Nanobody design against an SRR1-like domain-containing protein from Candida

Target, an SRR1-like domain-containing protein from Candida (possibly a single domain of it): MDYGQIIRTSKLFQDISLSLENIEISTIRCLALGSPSESKNARFQLALLIELQQLLDAEVSLYDPIFNEKDNEILKDFTIEKEFTSDSSKTLYFLPHASLELTEEVLNTNQPKYFLANDVIAHTDRLTKKKLADNYPTLSIIVHLLGENKVDDGFTRVSRKRFKEPVITYDIDSVYFDKVQISRYLHTNKNDAWGTSFTDLAYHYIS

Starting nanobody binder, numbered sequentially along the chain rather than by an antibody scheme: DVQLVESGGGLVQPGGSLRLSCAASESIRGLLILAWYRQGPGEQRELVAVISNLKRPSYADSVKGRFTISRDNAKNMVYLLMSNLRPEDTAVYYCNRAEKPPWGQGTQVTVSS

Here is the predicted structure of the unmutated complex.
Amino acid sequence: MDYGQIIRTSKLFQDISLSLENIEISTIRCLALGSPSESKNARFQLALLIELQQLLDAEVSLYDPIFNEKDNEILKDFTIEKEFTSDSSKTLYFLPHASLELTEEVLNTNQPKYFLANDVIAHTDRLTKKKLADNYPTLSIIVHLLGENKVDDGFTRVSRKRFKEPVITYDIDSVYFDKVQISRYLHTNKNDAWGTSFTDLAYHYIS
Amino acid sequence: DVQLVESGGGLVQPGGSLRLSCAASESIRGLLILAWYRQGPGEQRELVAVISNLKRPSYADSVKGRFTISRDNAKNMVYLLMSNLRPEDTAVYYCNRAEKPPWGQGTQVTVSS
């Protein structure tokens, strides 16, 4: 199976390429890739990483603690490094299947501007606003800012429940950003070839 | 927005060749990918070939080895050289960037004896 050919000719890759136009990216930092030797999903995620590298002519920095000996051989031509010093203005962060904990850590430590990862709305939807704010403060602010932007799509979600979540006070001044935009790939992130490898993948611009 | 205009289609015999041209209204240097698509009668539009800003091409399996995509950033042109044409290549051919509307009028390619 030619994983690269499948990615290169996909609508998903076309849509991601549109999202990244006119952005100067010199480095891709990839976390939570998974194990290419053990997982077909990880092999497709690696293929996307390789195609992004070639599209952007970028250097790649990888890390996932799950990498085994076979993975290190597959990835031998990449830089594998746990610690990464960020120039967020020229780095694309690619986190294809990160936990909320890792996502929060990356936001706080590396302060990404260009963030290709799980749709933060979809990924946090299982938590109440209070639980999200208590456990993942930076993610909570991102979700809050994205919620404010929904008002202009012609539909306003009206709560039908008698009880509402407690009012949350968001400390916008505590984070490195004041604006977030999201591009979703809802119609193209699934197909028969890669199945669920890119479920809820989205591009976030954090500025 | 960049407007893309297709030309160069026509009637050819099986085994023949054609070169399609796509002229852009503005610079294409910043466009990460450009592609050719085709739509046969009663069919959905399908990807034929894609080329990156670094001139790396990729092809649908049905045309691999027979078609060549190229881009000339200085002239703001994208080309599709079609060789060893078959009746099933009959379609309207479109040039676009990532299936982003609006589509051009396309250029008709008809392969028939």

Every structure and every statement about binding here comes from computation, not from measurement.

Trial 1. The edit R56I, in the binder's CDR2, is expected to give a weaker binder than the starting design. R56 forms a salt bridge with target E51, hydrogen-bonds to target Q54 and lies against target R8, despite their shared positive charge. Isoleucine is shorter and has no polar group, and it finds no lasting contact here. Elsewhere, binder L54 loses its packing against target D57, and the backbone of binder A98 loses its hydrogen bond to target K11. In this setting, arginine's polar contacts seem to outweigh any repulsion from R8. The starting design remains the parent sequence.

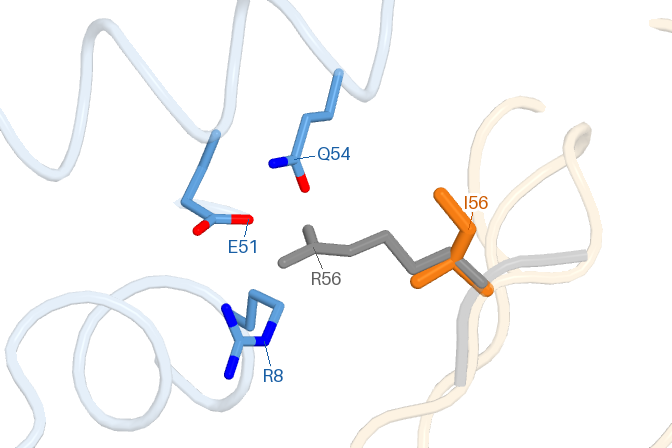
R56I beside target R8, E51 and Q54, with the old side chain in gray, the new one in orange and target residues in blue. Throughout, dashed lines are the polar contacts of just the one model drawn; the text goes by what most predictions agree on, which may be fewer bonds.

Trial 2. With V50I, also in CDR2, the design is expected to be a stronger binder than the parent sequence. V50 only grazes target R8, while I50 grazes both R8 and target Q14. The backbone hydrogen bond from binder A98 to target K11 disappears. Isoleucine keeps valine's branched shape and adds a carbon, so it may fill a little empty space beside the target helix, though such faint contacts do not fully explain the gain. V50I is carried forward.

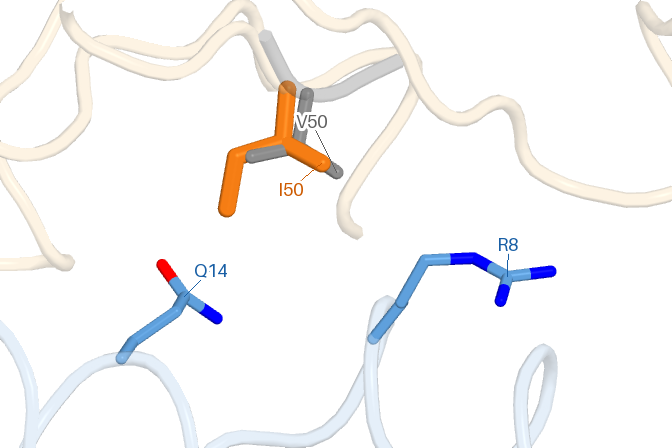
V50I with target R8 and Q14.

Trial 3. L54R, in CDR2, leaves the design expected to bind about as well as the parent sequence. In the parent, L54 only brushes target Q54, L55 and D57. R54 settles against D57, a loop residue, and forms a salt bridge with it. The charges are complementary, but a bridge to a loop may earn little once a flexible arginine has been held still and partly stripped of water. The edit is not kept.

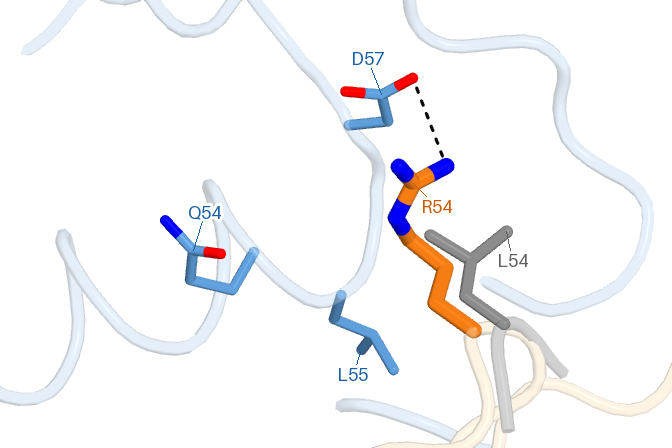
L54R with target Q54, L55 and D57.

Trial 4. I33T/R56G changes CDR1 and CDR2 together, and the result is expected to be a much weaker binder. In the parent sequence, I33 rests against target Q14 and S17, while R56 pairs with target E51 and hydrogen-bonds to target Q54. The variant cannot be placed on the target with confidence, so its contacts are unknown. Threonine offers less nonpolar surface than isoleucine, and glycine removes the side chain while loosening the backbone. Either change could do harm, and this trial does not separate them. Both are dropped.

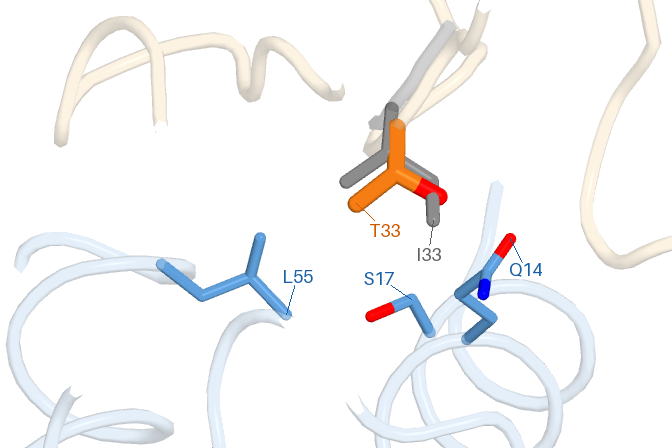
I33T with target Q14, S17 and L55.

Trial 5. A much weaker binder is expected from S52G/A98P, which edits CDR2 and CDR3. Binder S52 has only a glancing contact with target L55, whereas binder A98 sits against target Q14 and L18. No reliable bound arrangement emerges for the variant. Proline restricts the backbone and removes its amide hydrogen, which could reshape CDR3 where it meets the target helix, and glycine could make CDR2 more mobile. The loss cannot be assigned to either edit alone, and the parent sequence stays.

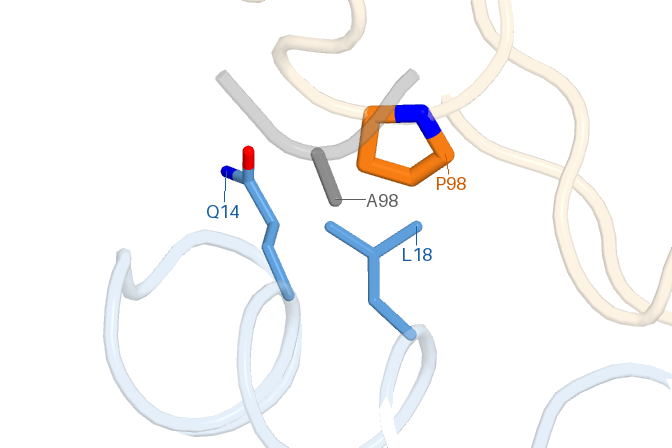
A98P with target Q14 and L18.

Trial 6. The L31I/S52Y variant, edited in CDR1 and CDR2, is expected to be a weaker binder than the parent sequence. Binder position 31 only skims target E21 with either side chain. Y52 reaches much farther than serine, lying against target F13, Q54 and L55 and hydrogen-bonding to target E51. Binder I33 gains contact with target F13, and the backbone of binder E99 gains a hydrogen bond to target Q14. Binder S58 picks up a hydrogen bond to target Q5 but loses its packing against target R8. These mostly added contacts do not explain the decline. The ring may shift the binder unfavorably, or branching next to the backbone at position 31 may disturb CDR1. Neither edit is kept.

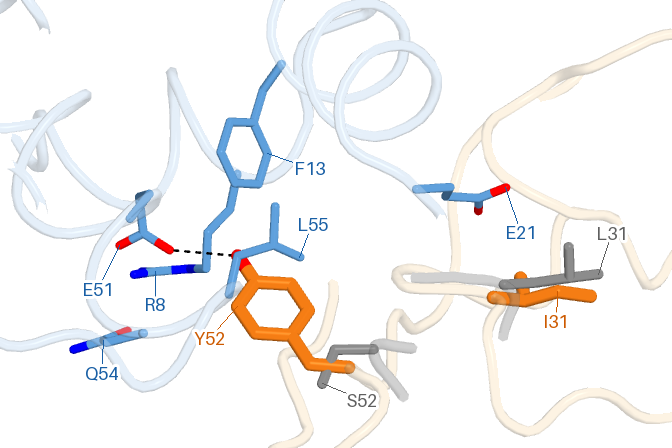
L31I/S52Y with target R8, F13, E21, E51, Q54 and L55.

Trial 7. A98Y/K100R, both in CDR3, is expected to produce a much weaker binder. In the parent sequence, A98 nestles against target Q14 and L18, and K100 also leans on L18. The variant has no dependable docked structure. A tyrosine ring may be too large for a site occupied by a methyl group, while arginine keeps lysine's charge but has a broader tip. Crowding at position 98 is plausible, although the paired edit cannot establish it. The parent sequence is unchanged.

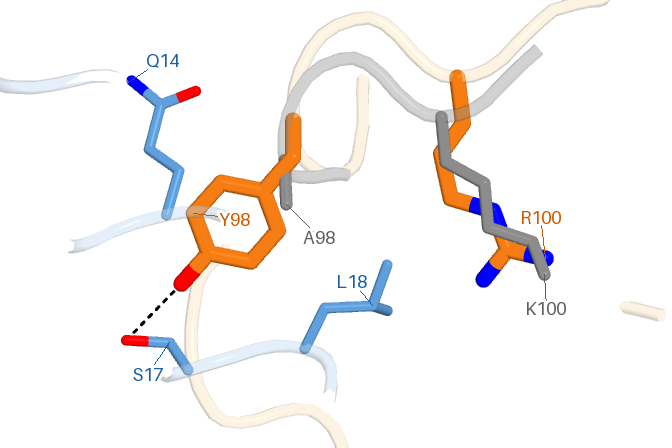
A98Y/K100R with target Q14, S17 and L18.

Trial 8. After E99S in CDR3, the design is expected to be a weaker binder. E99 lies along target K11 and Q14 and hydrogen-bonds to Q14. Serine keeps a hydrogen bond to Q14 and the contact with K11, but no longer packs against Q14. The longer glutamate probably covers this part of the helix better, and its negative charge may suit the nearby lysine even without a defined salt bridge. E99 stays.

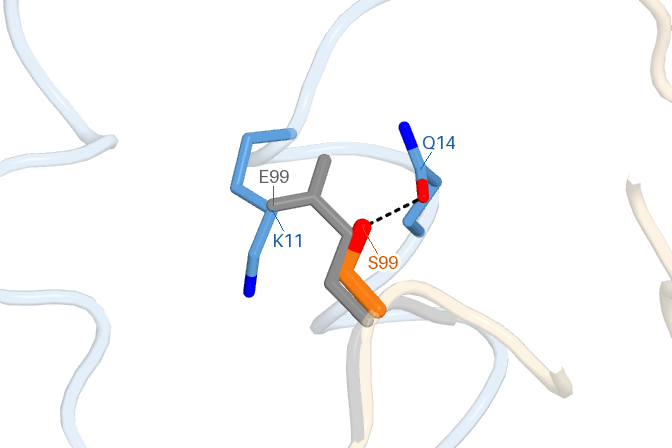
E99S with target K11 and Q14.

Trial 9. The CDR3 edit R97M gives what is expected to be a much weaker binder. R97 forms a salt bridge with target E21, in the loop just past the helix that carries Q14 and L18. Methionine is also long and flexible, but it is uncharged, and the variant's position on the target becomes uncertain. Because this is a single edit, it points directly to the importance of R97, most likely through its charge pairing. The parent sequence keeps its arginine.

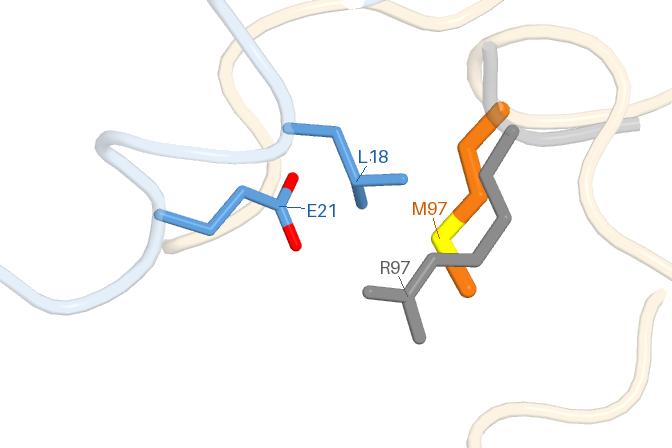
R97M with target L18 and E21.

Trial 10. S58D, in CDR2, is expected to make the design a weaker binder. S58 hydrogen-bonds to target R8 and fits against it. D58 instead forms a salt bridge with R8 and touches target T9, while the backbone hydrogen bond from binder L32 to target E21 is lost in another part of the interface. The new charge pair may pull the binder slightly out of position, or may not repay the cost of removing water from a carboxylate. The edit is discarded.

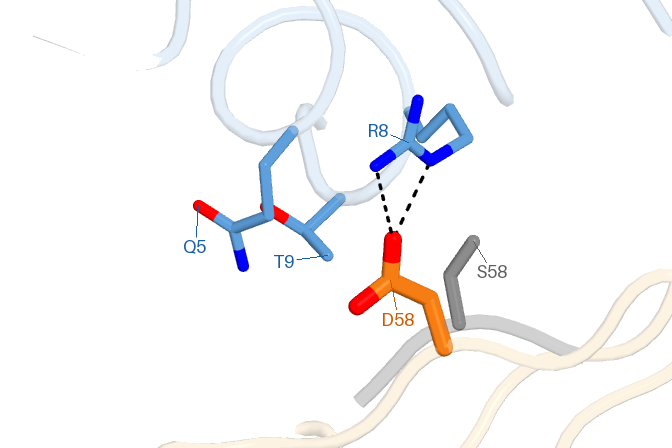
S58D with target Q5, R8 and T9.

Trial 11. With K100P in CDR3, a much weaker binder is expected. K100 rests on target L18, presumably through the nonpolar stem of its side chain. P100 leaves L18 and only just reaches target K11. Neighboring binder E99 loses its hydrogen bond to target Q14, although binder I33 gains contact with target F13. The pattern suggests that proline both removes useful packing and changes the path of this short loop. K100 is retained.

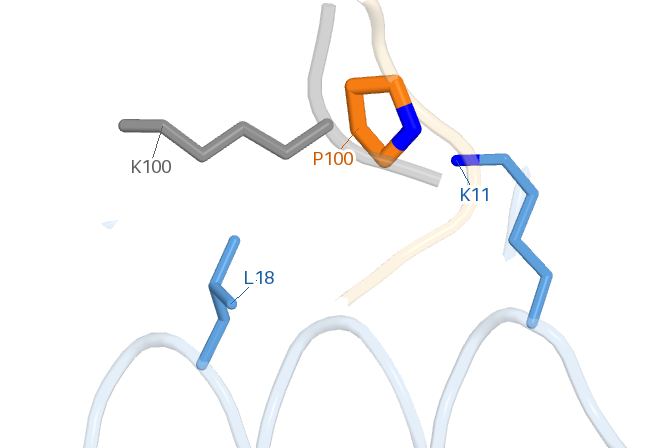
K100P with target K11 and L18.

Trial 12. I33L, in CDR1, is expected to yield a stronger binder than the parent sequence. I33 contacts target Q14 and S17. L33 keeps these and also reaches target F13 and L55, hydrophobic residues on separate helices. Leucine is the same size as isoleucine but branches farther from the backbone, which probably puts its methyl groups where they fit this patch better. I33L joins V50I in the parent sequence.

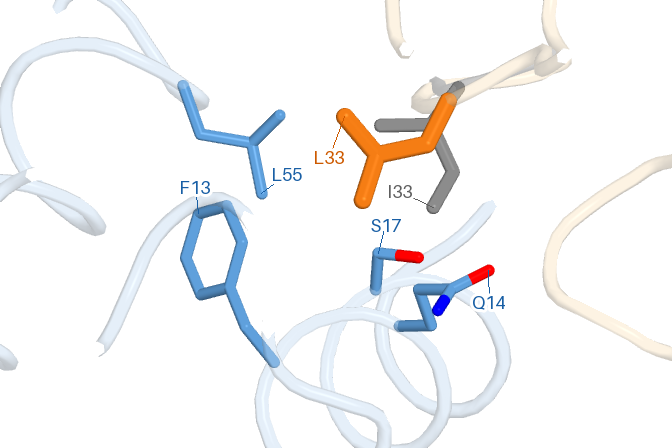
I33L with target F13, Q14, S17 and L55.

Trial 13. The CDR2 pair N53V/L54R is expected to be a stronger binder than the parent sequence. Position 53 makes only slight contact with target L55 as either asparagine or valine. Position 54 lies against target D57 as either leucine or arginine, this time without a salt bridge. The nearly unchanged contacts do not account for the gain. Valine may be a better neighbor for the nonpolar L55, and arginine for the acidic D57. L54R alone made no clear difference in trial 3, which hints at a role for V53, but that parent lacked L33 and N53V is not tested alone. Both edits are carried forward.

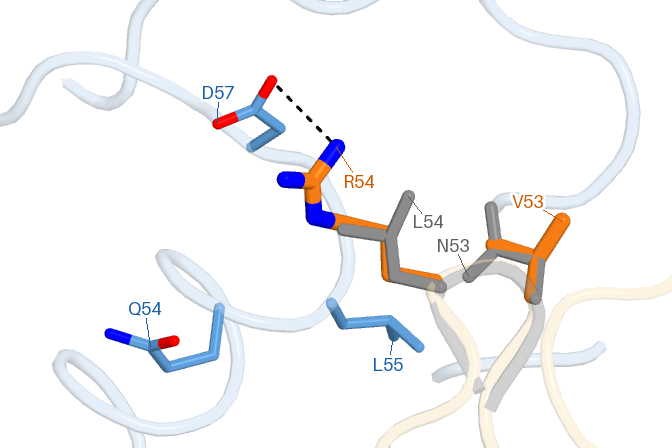
N53V/L54R with target Q54, L55 and D57.

Trial 14. For R54L/R56I, in CDR2, the expectation is a weaker binder than the parent sequence. Binder position 54 stays against target D57 after returning to leucine. At position 56, the salt bridge with target E51 and the packing against target R8 and Q54 give way to a faint touch on Q54. This resembles trial 1, but the pair also removes the positive charge near D57, so the decline may come from either edit or both. Both arginines stay.

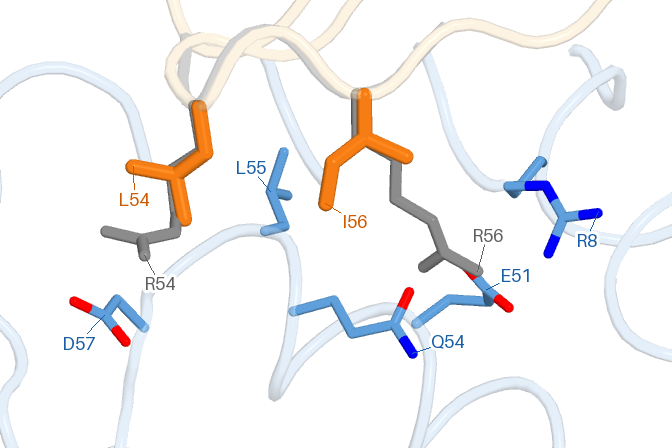
R54L/R56I with target R8, E51, Q54, L55 and D57.

Trial 15. I50F, in CDR2, is expected to be a much weaker binder. In the current parent sequence, I50 fits against target Q14, whereas F50 lies against target R8. Binder R56 moves away from R8, and binder L32 loses its backbone hydrogen bond to target E21. New contacts appear too: binder G30 hydrogen-bonds to target N22 through their backbones, binder L31 meets E21, and the backbone of binder A98 bonds to target K11. Such scattered changes suggest that the ring is too bulky and forces the binder into a less favorable seat. I50 is retained.

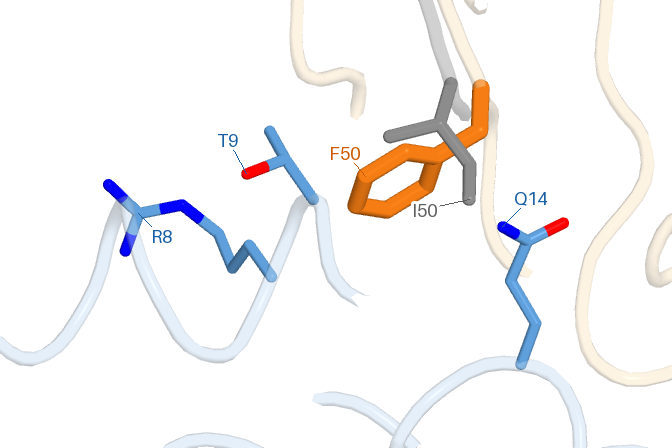
I50F with target R8, T9 and Q14.

Trial 16. With I50V/R56I, both in CDR2, the design is expected to be neither a stronger nor a weaker binder than the parent sequence. V50 gives up packing against target Q14 and only grazes target R8. I56 has no persistent contact, so the salt bridge with target E51 is gone. The hydrogen bonds from the binder L32 backbone to target E21 and from binder E99 to Q14 are also lost, while the backbone of binder A98 gains hydrogen bonds to target K11 and Q14. These may compensate, but the contacts do not clearly explain why changes that looked unfavorable earlier are tolerated together here. The value of I50 and R56 appears to depend on the surrounding sequence. The parent sequence stays.

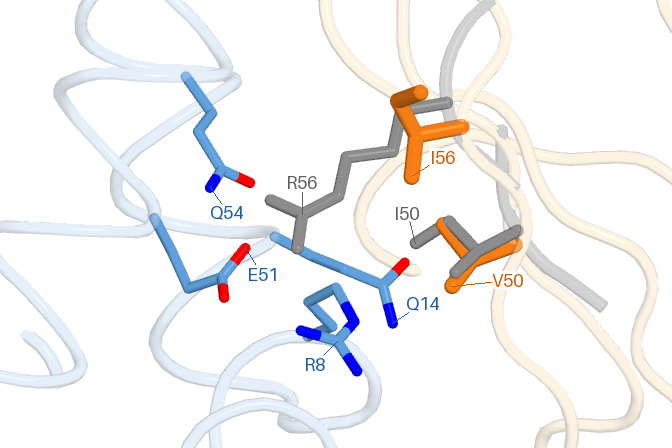
I50V/R56I with target R8, Q14, E51 and Q54.

The best design is the one from trial 13, carrying I33L/V50I/N53V/L54R. It is expected to be a much stronger binder than the starting design, and its interface is predicted with confidence.

Final sequence: DVQLVESGGGLVQPGGSLRLSCAASESIRGLLLLAWYRQGPGEQRELVAIISVRKRPSYADSVKGRFTISRDNAKNMVYLLMSNLRPEDTAVYYCNRAEKPPWGQGTQVTVSS

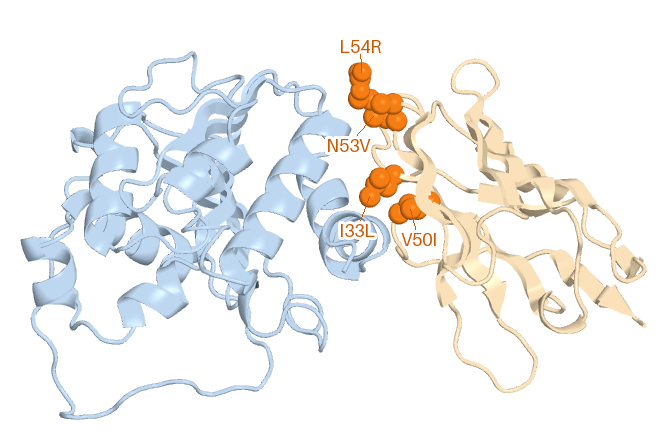
The whole final complex, with the target in pale blue, the binder in pale orange and the side chains that differ from the start as orange spheres.

Against this target, the predictions favor medium-sized aliphatic side chains at the center of the interface, with polar and charged contacts around them. Leucine is preferred at binder position 33, where it spans target F13, Q14, S17 and L55. Isoleucine suits position 50 beside target Q14, though valine is tolerated in one combination. Binder L32 covers target S17, L20, E21 and L55, and its backbone hydrogen-bonds to E21. Binder Y37 hydrogen-bonds to target Q14, binder L47 meets target T9, and the backbone of binder Y59 bonds to target Q5. Positions 32, 37, 47 and 59 are never edited, so their preferences remain untested.

In CDR3, the predictions favor the original residues: R97 to pair with target E21, glutamate at 99 along target K11 and Q14, and lysine at 100 against target L18. A small alanine at 98 also fits, although its replacements are tested only in pairs. In CDR2, they favor a small, neutral serine at 58 beside target R8, and V53 together with R54 near target L55 and D57. R56, facing target E51, is usually helpful but not indispensable.

The changes to avoid are loss of the charge at 97, proline at 100, phenylalanine at 50, serine at 99 and aspartate at 58. The paired edits also advise caution with glycine in CDR2, threonine at 33, tyrosine at 52, and proline or tyrosine at 98. An added salt bridge or a wider set of contacts does not by itself improve predicted binding here, and the clearest single gains come from small changes in side-chain shape.